Notes on an antibody Fv against ribosomal protein L38E from Ignicoccus

Target, large-subunit ribosomal protein L38E from Ignicoccus: MQSFEELDKRVLSQPNKNVVRCKVTKGAEKSKVKVITSRRMYVIIIPTEKLDEVLNAIKEKTGCENVEIYE
Starting Fv, heavy chain (HC) and light chain (LC), each numbered sequentially from its first residue: VH: EVQLVESGGGLVQPGGSLRLSCAASGYTFEYYSIHWVRQAPGKGLEWIGGISPYKGRTIFSPKFKGRFTISADTSKNTAYLQMNSLRAEDTAVYYCARDNISNAFDYWGQGTLVTVSS VL: DIQMTQSPSSLSASVGDRVTITCRASSSDSNIYVHWYQQKPGKAPKLLIYSTSRLQSGVPSRFSGSRSGTDFTLTISSLQPEDFATYYCQQSKSYNSPPTFGQGTKVEIK

Computed backbone of the complex, before any changes:
């Protein structure tokens, strides 16, 4: 999983995926976002400046608010 | 730059109807919920309801459910507040606001005034 | 629904004073978060503090927030002339829970 666009298309926009939680390792320039479903974990690395947009998209598309952020 | 612009306010008679618009720009519209908050002259902030544009899911304050409806048009990046059976106490400035992952309202429009009077 | 009781309704203070504003939640649920807004006359509210204690980007560090039990507090450590405004708290609990606002606190500079 290389990009948020790919994550969005293949996971967040799929009604059969059940996103249970997100874990974030927040770095100064890059952040790692782990999206955990009932079946598997998906990982992307994004610019930290895009982190808020990505987390909001996950909330809006999946209803998942269970987010842990590690700095 | 994130911007929200309300429009459609004005003078209306009691019992009348009015539709407000909230035009959003500078961000991906379906990634954030839009909420309507009003403020009567000299009074505090009052939450009306919100919409998640991705699937059109709405949530309302029980006070307004039945008289007001909220919708969104993702092709126009616009949310709407339809107000029916208006009363004098509905006179207020109406704001739209974007929420964020923390469920705080991080961006607000400048508001549009609705005056309900004979 | 969770009600937020904000106090005081107004206060007067001098430049440099420490100012404290409190919102009390009607529930002790641990998943209640409070956000704080500043509103100047004729303007829309501006987010200051989110998630109870986190400072919004671009907001001076003299603003802070905290929680003790059902009491949520906004503190201005050293009041400045530009802090003349009305302040509102807003609770949130979850994605599907209705938010509610406190009644507001008007801060006047002597």
């Amino acid at each position: 999983m290389q990009s948020f666009e790919e994550l969005d298309k293949r996971v967040l926009s799929q009604p059969n995926k059940n996103v249970v939680r997100c874990k974030v390792t927040k770095g100064a320039e890059k952040s790692k976002v782990k999206v955990i479903t009932s079946r598997r974990m998906y990982v992307i690395i994004i610019p930290t400046e895009k982190l808020d947009e990505v987390l909001n998209a996950i909330k809006e598309k999946t209803g998942c608010e269970n987010v842990e952020i590690y700095e | 730059e994130v911007q929200l612009v309300e429009s459609g306010g004005g003078l209306v008679q009691p019992g009348g109807s009015l539709r407000l618009s909230c035009a959003a720009s500078g961000y991906t519209f379906e990634y954030y919920s839009i909420h309507w908050v009003r403020q009567a002259p000299g009074k505090g902030l009052e939450w009306i309801g919100g919409i998640s544009p991705y699937k059109g899911r709405t949530i309302f304050s029980p006070k307004f459910k039945g008289r007001f409806t909220i919708s969104a048009d993702t092709s126009k990046n616009t949310a709407y507040l339809q107000m029916n059976s208006l009363r004098a106490e509905d006179t207020a400035v109406y704001y739209c606001a974007r929420d964020n992952i923390s469920n705080a309202f991080d961006y607000w429009g400048q508001g549009t005034l609705v005056t309900v009077s004979s | 629904d969770i009600q937020m009781t904000q106090s005081p309704s107004s206060l007067s203070a001098s430049v440099g004073d420490r100012v404290t504003i409190t919102c009390r939640a009607s529930s002790s649920d641990s998943n209640i978060y409070v956000h704080w807004y500043q509103q100047k006359p004729g303007k829309a509210p501006k987010l200051l503090i989110y998630s109870t204690s986190r400072l919004q980007s671009g907001v001076p560090s003299r603003f802070s927030g905290s929680r003790s039990g059902t009491d949520f507090t906004l503190t201005i450590s050293s009041l400045q002339p530009e802090d003349f405004a009305t302040y509102y708290c807003q609770q949130s609990k979850s994605y599907n829970s209705p938010p509610t606002f406190g009644q507001g606190t008007k801060v006047e500079i002597k």

The structures and the binding calls below all come from structure prediction; none has been measured.

The first mutant makes two changes in CDR-H2 of the starting Fv, HC tyrosine 54 to tryptophan and HC lysine 55 to tyrosine. It is more likely to bind, by the model, and becomes the running best. Tyr54 packs against the target's Lys61; Trp54 keeps that contact and also reaches the target's Ser13. Lys55 has no lasting contact, whereas Tyr55 packs on Lys61 and its side chain hydrogen-bonds to that residue's backbone. The unchanged HC Glu30 now forms a salt bridge with Lys61 as well. The likely reason is that two aromatic side chains cover Lys61 better than one, and a lysine beside it is gone.

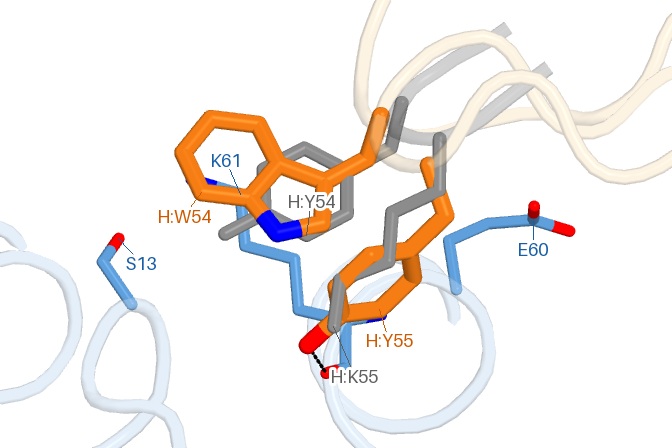
HC tyrosine 54 to tryptophan and HC lysine 55 to tyrosine, near target Ser13, Glu60 and Lys61; the old side chains are gray, the new ones orange and the target's residues blue. Only one of the repeated predictions is pictured each time, with dashes for its possible hydrogen bonds; the discussion ignores those that don't recur across predictions.

The next mutant changes HC asparagine 100 to methionine and HC isoleucine 101 to serine, both in CDR-H3. By the model it is less likely to bind, so the running best stays. Asn100 had a backbone hydrogen bond to the target's Lys59, and Ile101 packed on Leu55, Asn56 and Lys59 while its backbone bonded to Asn56. Met100 and Ser101 each make only slight contact with Asn56, and the salt bridge from HC Asp99 to Lys59 disappears too. The loop seems to lose its hold on this stretch of the target, though the pair doesn't show which change is responsible.

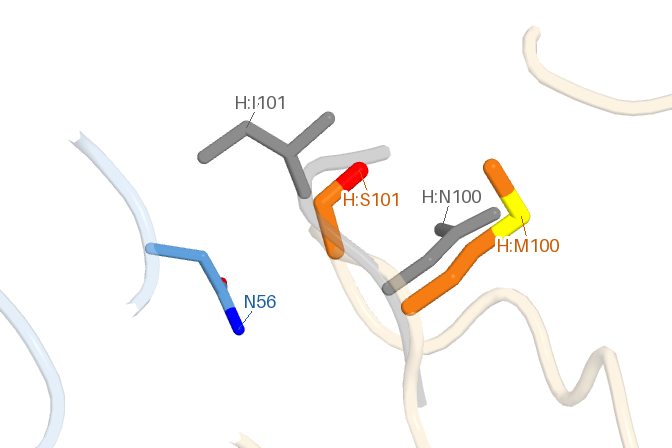
HC asparagine 100 to methionine and HC isoleucine 101 to serine, with the old binder laid onto the new pose, near target Asn56.

HC aspartate 99 to serine is now combined with the same HC isoleucine 101 to serine. This mutant is much more likely to bind, by the model, and is the new running best. Asp99 had a salt bridge with the target's Lys59 but also sat close to Glu60, which carries the same charge. Ser99 gives up the salt bridge and makes a backbone hydrogen bond to Asn56. Ser101 bonds to Asp52 through both backbone and side chain, keeps its backbone bond to Asn56, and packs on Leu55 and Asn56. Relief from the repulsion at Glu60 may be part of the gain. Ser101 evidently isn't harmful in itself; its effect depends on its neighbors.

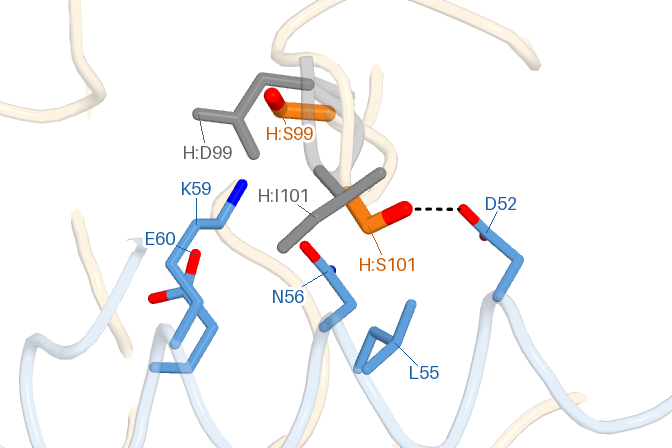
HC aspartate 99 to serine and HC isoleucine 101 to serine, near target Asp52, Leu55, Asn56, Lys59 and Glu60.

HC asparagine 100 to methionine returns, this time with a CDR-L3 change, LC tyrosine 95 to serine. The model finds this mutant about as likely to bind, and the running best is kept. Met100 retains the backbone hydrogen bond to the target's Lys59 and adds packing on Asp52. LC Tyr95 packed on Lys59, Gly63 and Glu65; LC Ser95 drops that packing but holds the backbone bond to Glu65 and adds one from its side chain. HC Ser33 loses its side-chain bond to Glu60. Gains and losses appear to balance.

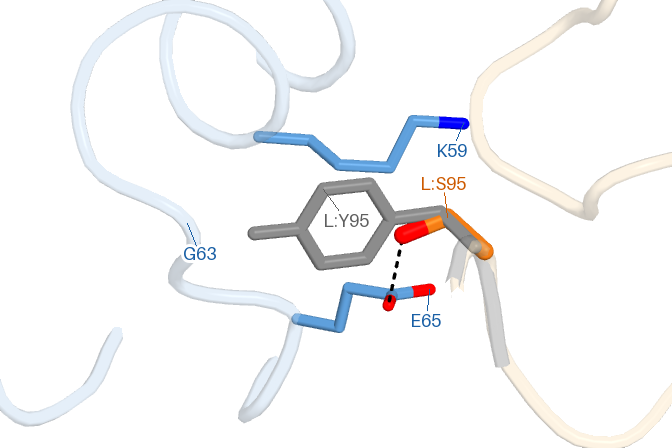
LC tyrosine 95 to serine, near target Lys59, Gly63 and Glu65.

Two lysines come next: HC tyrosine 32 to lysine in CDR-H1 and HC asparagine 100 to lysine in CDR-H3. This mutant is much less likely to bind, by the model, and is set aside. In the running best, Tyr32 packs on the target's Glu53 and Asn56, and Asn100 bonds to Lys59 through its backbone. The model settles on no reliable arrangement for the lysines, so there are no new contacts to read. A plausible factor is like charge between Lys100 and Lys59, along with the lost aromatic ring at 32.

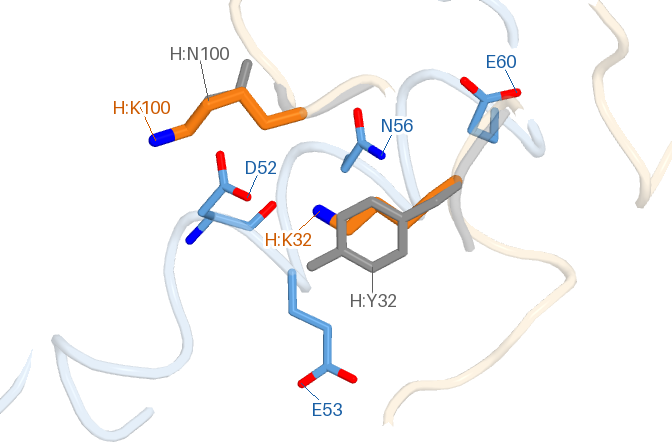
HC tyrosine 32 to lysine and HC asparagine 100 to lysine, laid onto the earlier design's pose, near target Asp52, Glu53, Asn56 and Glu60.

HC tyrosine 31 to aspartate and HC tryptophan 54 to aspartate give a mutant that is much less likely to bind, by the model; the running best is unchanged. Tyr31, in CDR-H1, packs on the target's Phe4, Asp8, Glu53, Ala57 and Lys61 and hydrogen-bonds to Asp8, while Trp54 packs on Ser13 and Lys61. Again no dependable pose emerges. Two broad aromatic side chains are lost, and Asp31 would probably be repelled by Asp8 and Glu53.

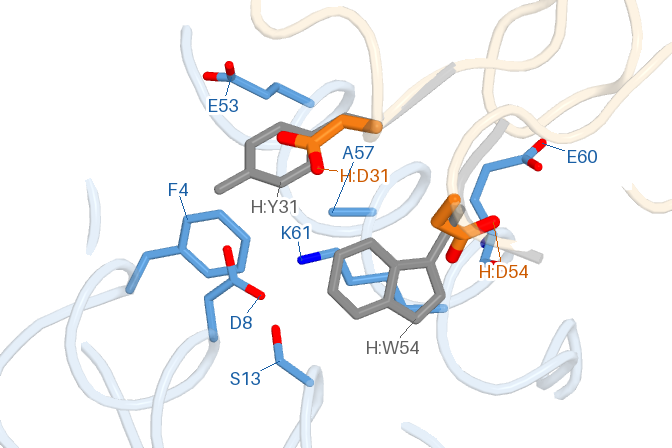
HC tyrosine 31 to aspartate and HC tryptophan 54 to aspartate, laid onto the earlier design's pose, near target Phe4, Asp8, Ser13, Glu53, Ala57, Glu60 and Lys61.

Leucine is placed at two positions, HC tyrosine 32 to leucine and HC serine 99 to leucine. By the model this mutant, too, is much less likely to bind, and it isn't kept. Tyr32 had its packing on the target's Glu53 and Asn56, and Ser99 its backbone bond to Asn56. The pose is too uncertain to show what replaces them. Greasy leucines probably suit these polar surroundings poorly, but the two changes can't be separated.

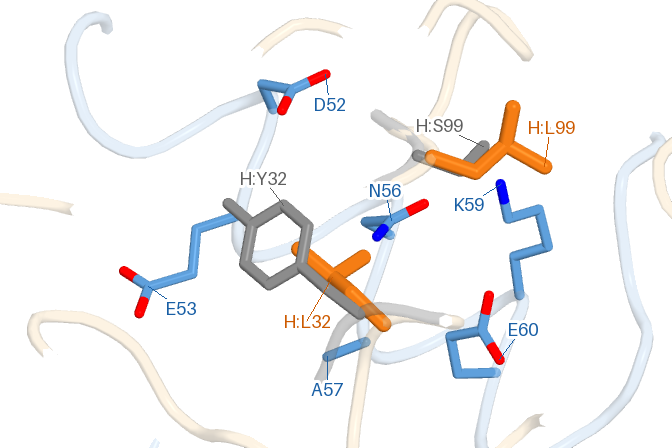
HC tyrosine 32 to leucine and HC serine 99 to leucine, laid onto the earlier design's pose, near target Asp52, Glu53, Asn56, Ala57, Lys59 and Glu60.

Back in CDR-H2, HC tryptophan 54 to tyrosine is paired with HC tyrosine 55 to arginine. The mutant is about as likely to bind, by the model, so the running best stands. Tyr54 still packs on the target's Lys61 but no longer reaches Ser13. Arg55 gives up its predecessor's contacts with Lys61 and packs on Glu60 instead. That attraction between opposite charges may offset what is lost at Lys61.

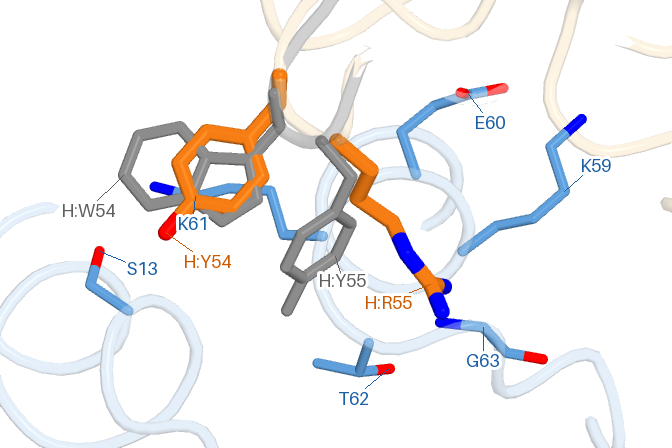
HC tryptophan 54 to tyrosine and HC tyrosine 55 to arginine, near target Ser13, Lys59, Glu60, Lys61, Thr62 and Gly63.

HC serine 33 to glycine, in CDR-H1, is joined by LC tyrosine 95 to serine. This mutant is more likely to bind, by the model, and replaces the running best. Gly33 keeps the backbone hydrogen bond to the target's Glu60 and loses only the side-chain one, while HC Ser52 gains a bond to Glu60's backbone. LC Ser95 again trades packing for a side-chain bond to Glu65. Less bulk at 33 may let the chains sit better around Glu60, but the pair leaves the credit shared.

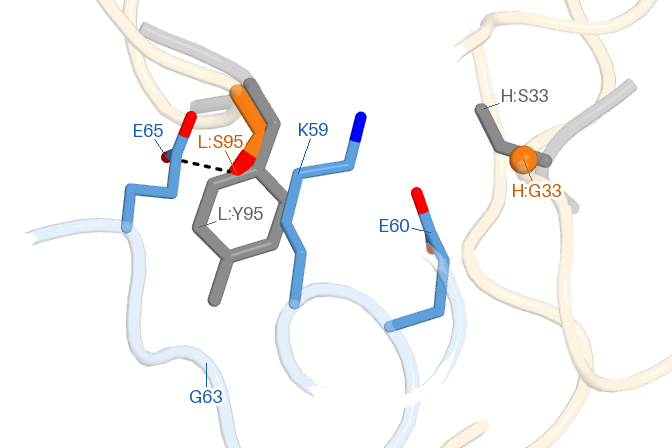
HC serine 33 to glycine and LC tyrosine 95 to serine, near target Lys59, Glu60, Gly63 and Glu65.

HC tyrosine 55 to phenylalanine and HC asparagine 100 to tyrosine make a mutant that is much less likely to bind, by the model. The running best holds. Phe55 still packs on the target's Lys61 and Thr62, and touches Gly63, but without a hydroxyl it can't make the bond to Lys61's backbone. Tyr100 packs on Asp52 and loses the backbone bond to Lys59. HC Tyr32 also stops packing on Asn56. The missing polar contacts probably matter more than the added ring.

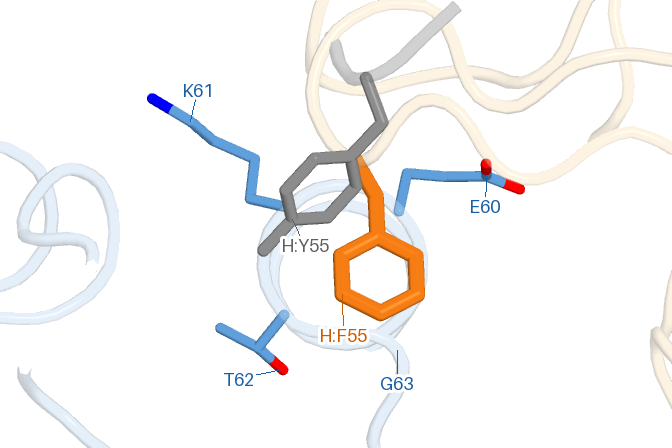
HC tyrosine 55 to phenylalanine, near target Glu60, Lys61, Thr62 and Gly63.

Smaller polar side chains follow, HC tyrosine 32 to asparagine and HC tryptophan 54 to serine. The model calls this mutant much less likely to bind, and it goes no further. Asn32 makes only glancing contact with the target's Asn56 and Glu60, and Ser54 little more with Glu60 and Lys61. The salt bridge between HC Glu30 and Lys61 is lost as well. These side chains are likely too small to fill the space two aromatics occupied.

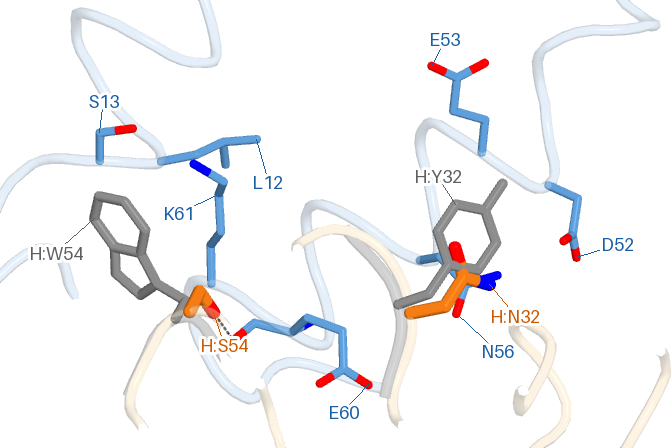
HC tyrosine 32 to asparagine and HC tryptophan 54 to serine, near target Leu12, Ser13, Asp52, Glu53, Asn56, Glu60 and Lys61.

HC tyrosine 32 to histidine is tried with LC serine 95 back to tyrosine. This mutant is much less likely to bind, by the model, leaving the running best in place. His32 hydrogen-bonds to the target's Glu53 and Asn56 and packs on Glu53; LC Tyr95 recovers packing on Lys59 and Glu65 but loses the side-chain bond to Glu65. HC Ser101 drops its backbone bond to Asp52. These contacts don't account for so large a fall.

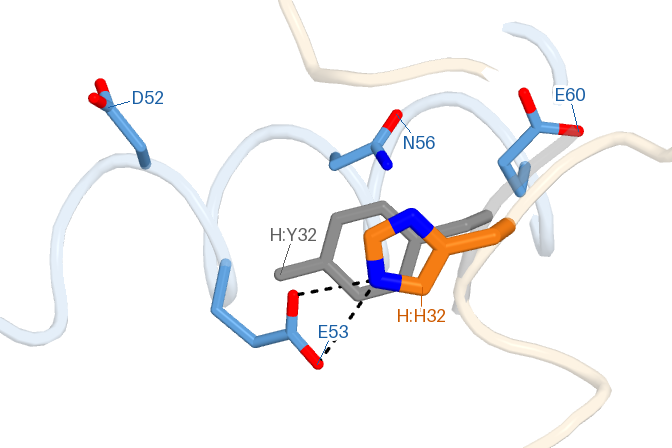
HC tyrosine 32 to histidine, near target Asp52, Glu53, Asn56 and Glu60.

The next pair is HC glycine 33 to arginine and HC serine 99 to alanine. By the model the mutant is less likely to bind, and it isn't adopted. Arg33 packs on the target's Glu60 and forms a salt bridge with it, and Ala99 keeps the backbone bond to Asn56. Yet HC Glu30 loses both its packing and its salt bridge at Lys61. The bulk of arginine may disturb the neighboring contacts, so that one salt bridge is gained at the expense of another.

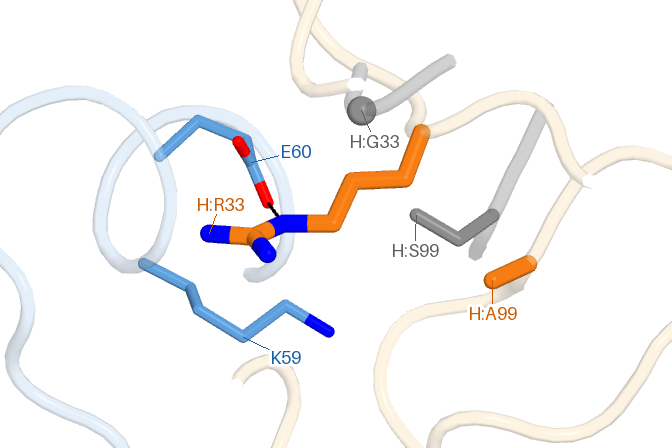
HC glycine 33 to arginine and HC serine 99 to alanine, near target Lys59 and Glu60.

HC tyrosine 32 to histidine appears again, now with HC tyrosine 55 to serine. This mutant is less likely to bind, by the model, and the running best remains. His32 bonds to and packs on the target's Asn56 but leaves Glu53. Ser55 has no lasting contact, so the packing on Lys61 and Thr62 and the bond to Lys61's backbone all go. Serine is probably too short to replace tyrosine here.

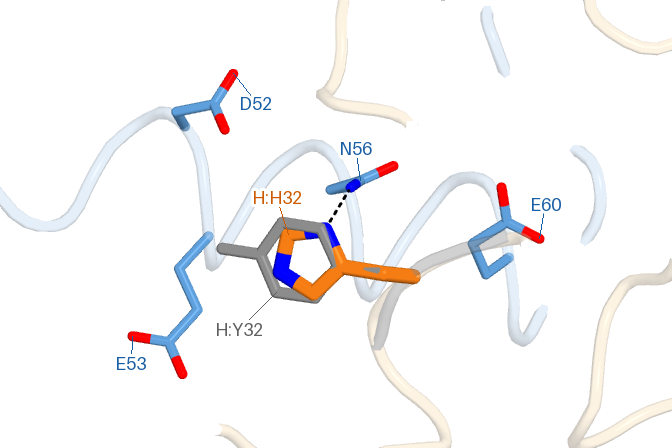
HC tyrosine 32 to histidine, near target Asp52, Glu53, Asn56 and Glu60.

HC glutamate 30 to tryptophan, in CDR-H1, comes with HC arginine 57 to tyrosine, in CDR-H2. It yields a mutant much less likely to bind, by the model, and nothing is carried over. Glu30 has a salt bridge with the target's Lys61, despite lying near the like-charged Asp8; Arg57 has no steady contact. The pose can't be trusted, but an uncharged tryptophan can't make that salt bridge, which is a probable part of the loss.

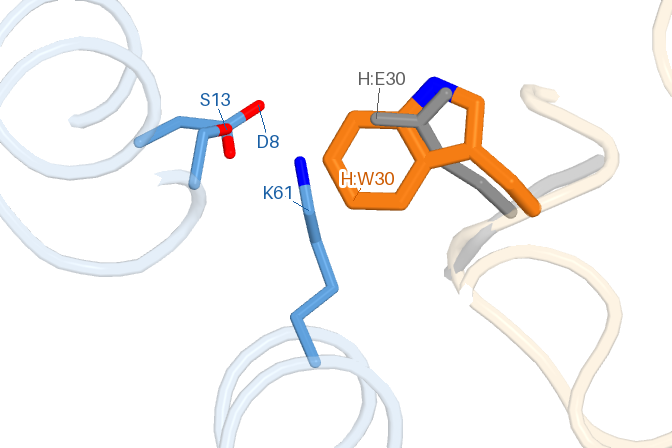
HC glutamate 30 to tryptophan, laid onto the earlier design's pose, near target Asp8, Ser13 and Lys61.

HC tyrosine 31 to lysine is combined with HC asparagine 103 to arginine in CDR-H3. The mutant is much less likely to bind, by the model, and the running best is kept. Tyr31 has its wide packing from the target's Phe4 to Lys61, and Asn103 hydrogen-bonds to Lys59 and Glu65. No firm pose replaces them. Each new positive charge would fall near a target lysine, which may be unfavorable.

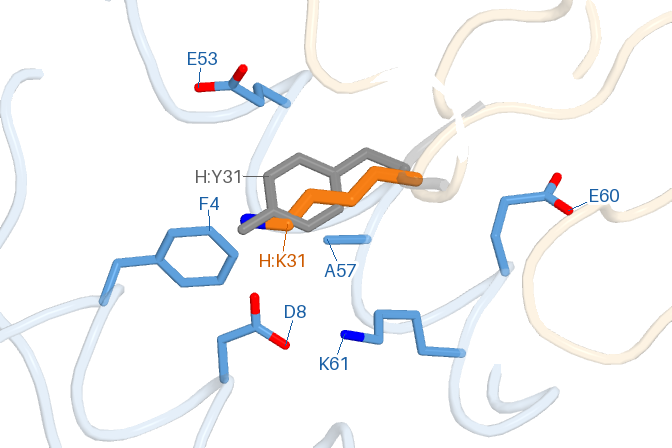
HC tyrosine 31 to lysine, laid onto the earlier design's pose, near target Phe4, Asp8, Glu53, Ala57, Glu60 and Lys61.

The overall best is therefore the mutant with HC Gly33, Trp54, Tyr55, Ser99 and Ser101 and LC Ser95. By the model it is much more likely to bind than the starting Fv.

Final Fv, heavy and light chains: VH: EVQLVESGGGLVQPGGSLRLSCAASGYTFEYYGIHWVRQAPGKGLEWIGGISPWYGRTIFSPKFKGRFTISADTSKNTAYLQMNSLRAEDTAVYYCARSNSSNAFDYWGQGTLVTVSS VL: DIQMTQSPSSLSASVGDRVTITCRASSSDSNIYVHWYQQKPGKAPKLLIYSTSRLQSGVPSRFSGSRSGTDFTLTISSLQPEDFATYYCQQSKSSNSPPTFGQGTKVEIK

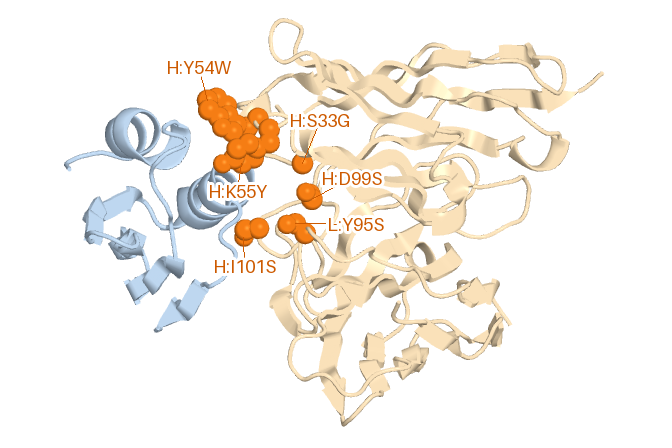
The whole final complex, with the target pale blue, the binder pale orange, and the side chains that differ from the start as orange spheres.

What this target wants, so far as the predictions show, is an aromatic heavy-chain surface around Lys61 and the helix carrying Glu53 and Asn56. They favor tyrosine at HC 31 and 32: aspartate and lysine fail at 31, and lysine, leucine, asparagine and histidine all fall short at 32, though always alongside another change. HC 54 calls for a large aromatic, tryptophan or perhaps tyrosine, rather than aspartate or serine. At HC 55 tyrosine both packs and hydrogen-bonds; arginine may be tolerated, while phenylalanine and serine sit in weaker pairs.

Around these, the predictions favor glutamate at HC 30 to meet Lys61, a small residue at HC 33 beside Glu60, and serines at HC 99 and 101. Asparagine looks sound at HC 100 and 103, with methionine at 100 sometimes harmless. LC 95 leans toward serine, with less certainty. The things to avoid are bulk at HC 33, aspartate near the target's acidic residues, and lysine or arginine near Lys59 and Lys61. Because every mutant carries two changes, these remain leanings rather than rules for single positions.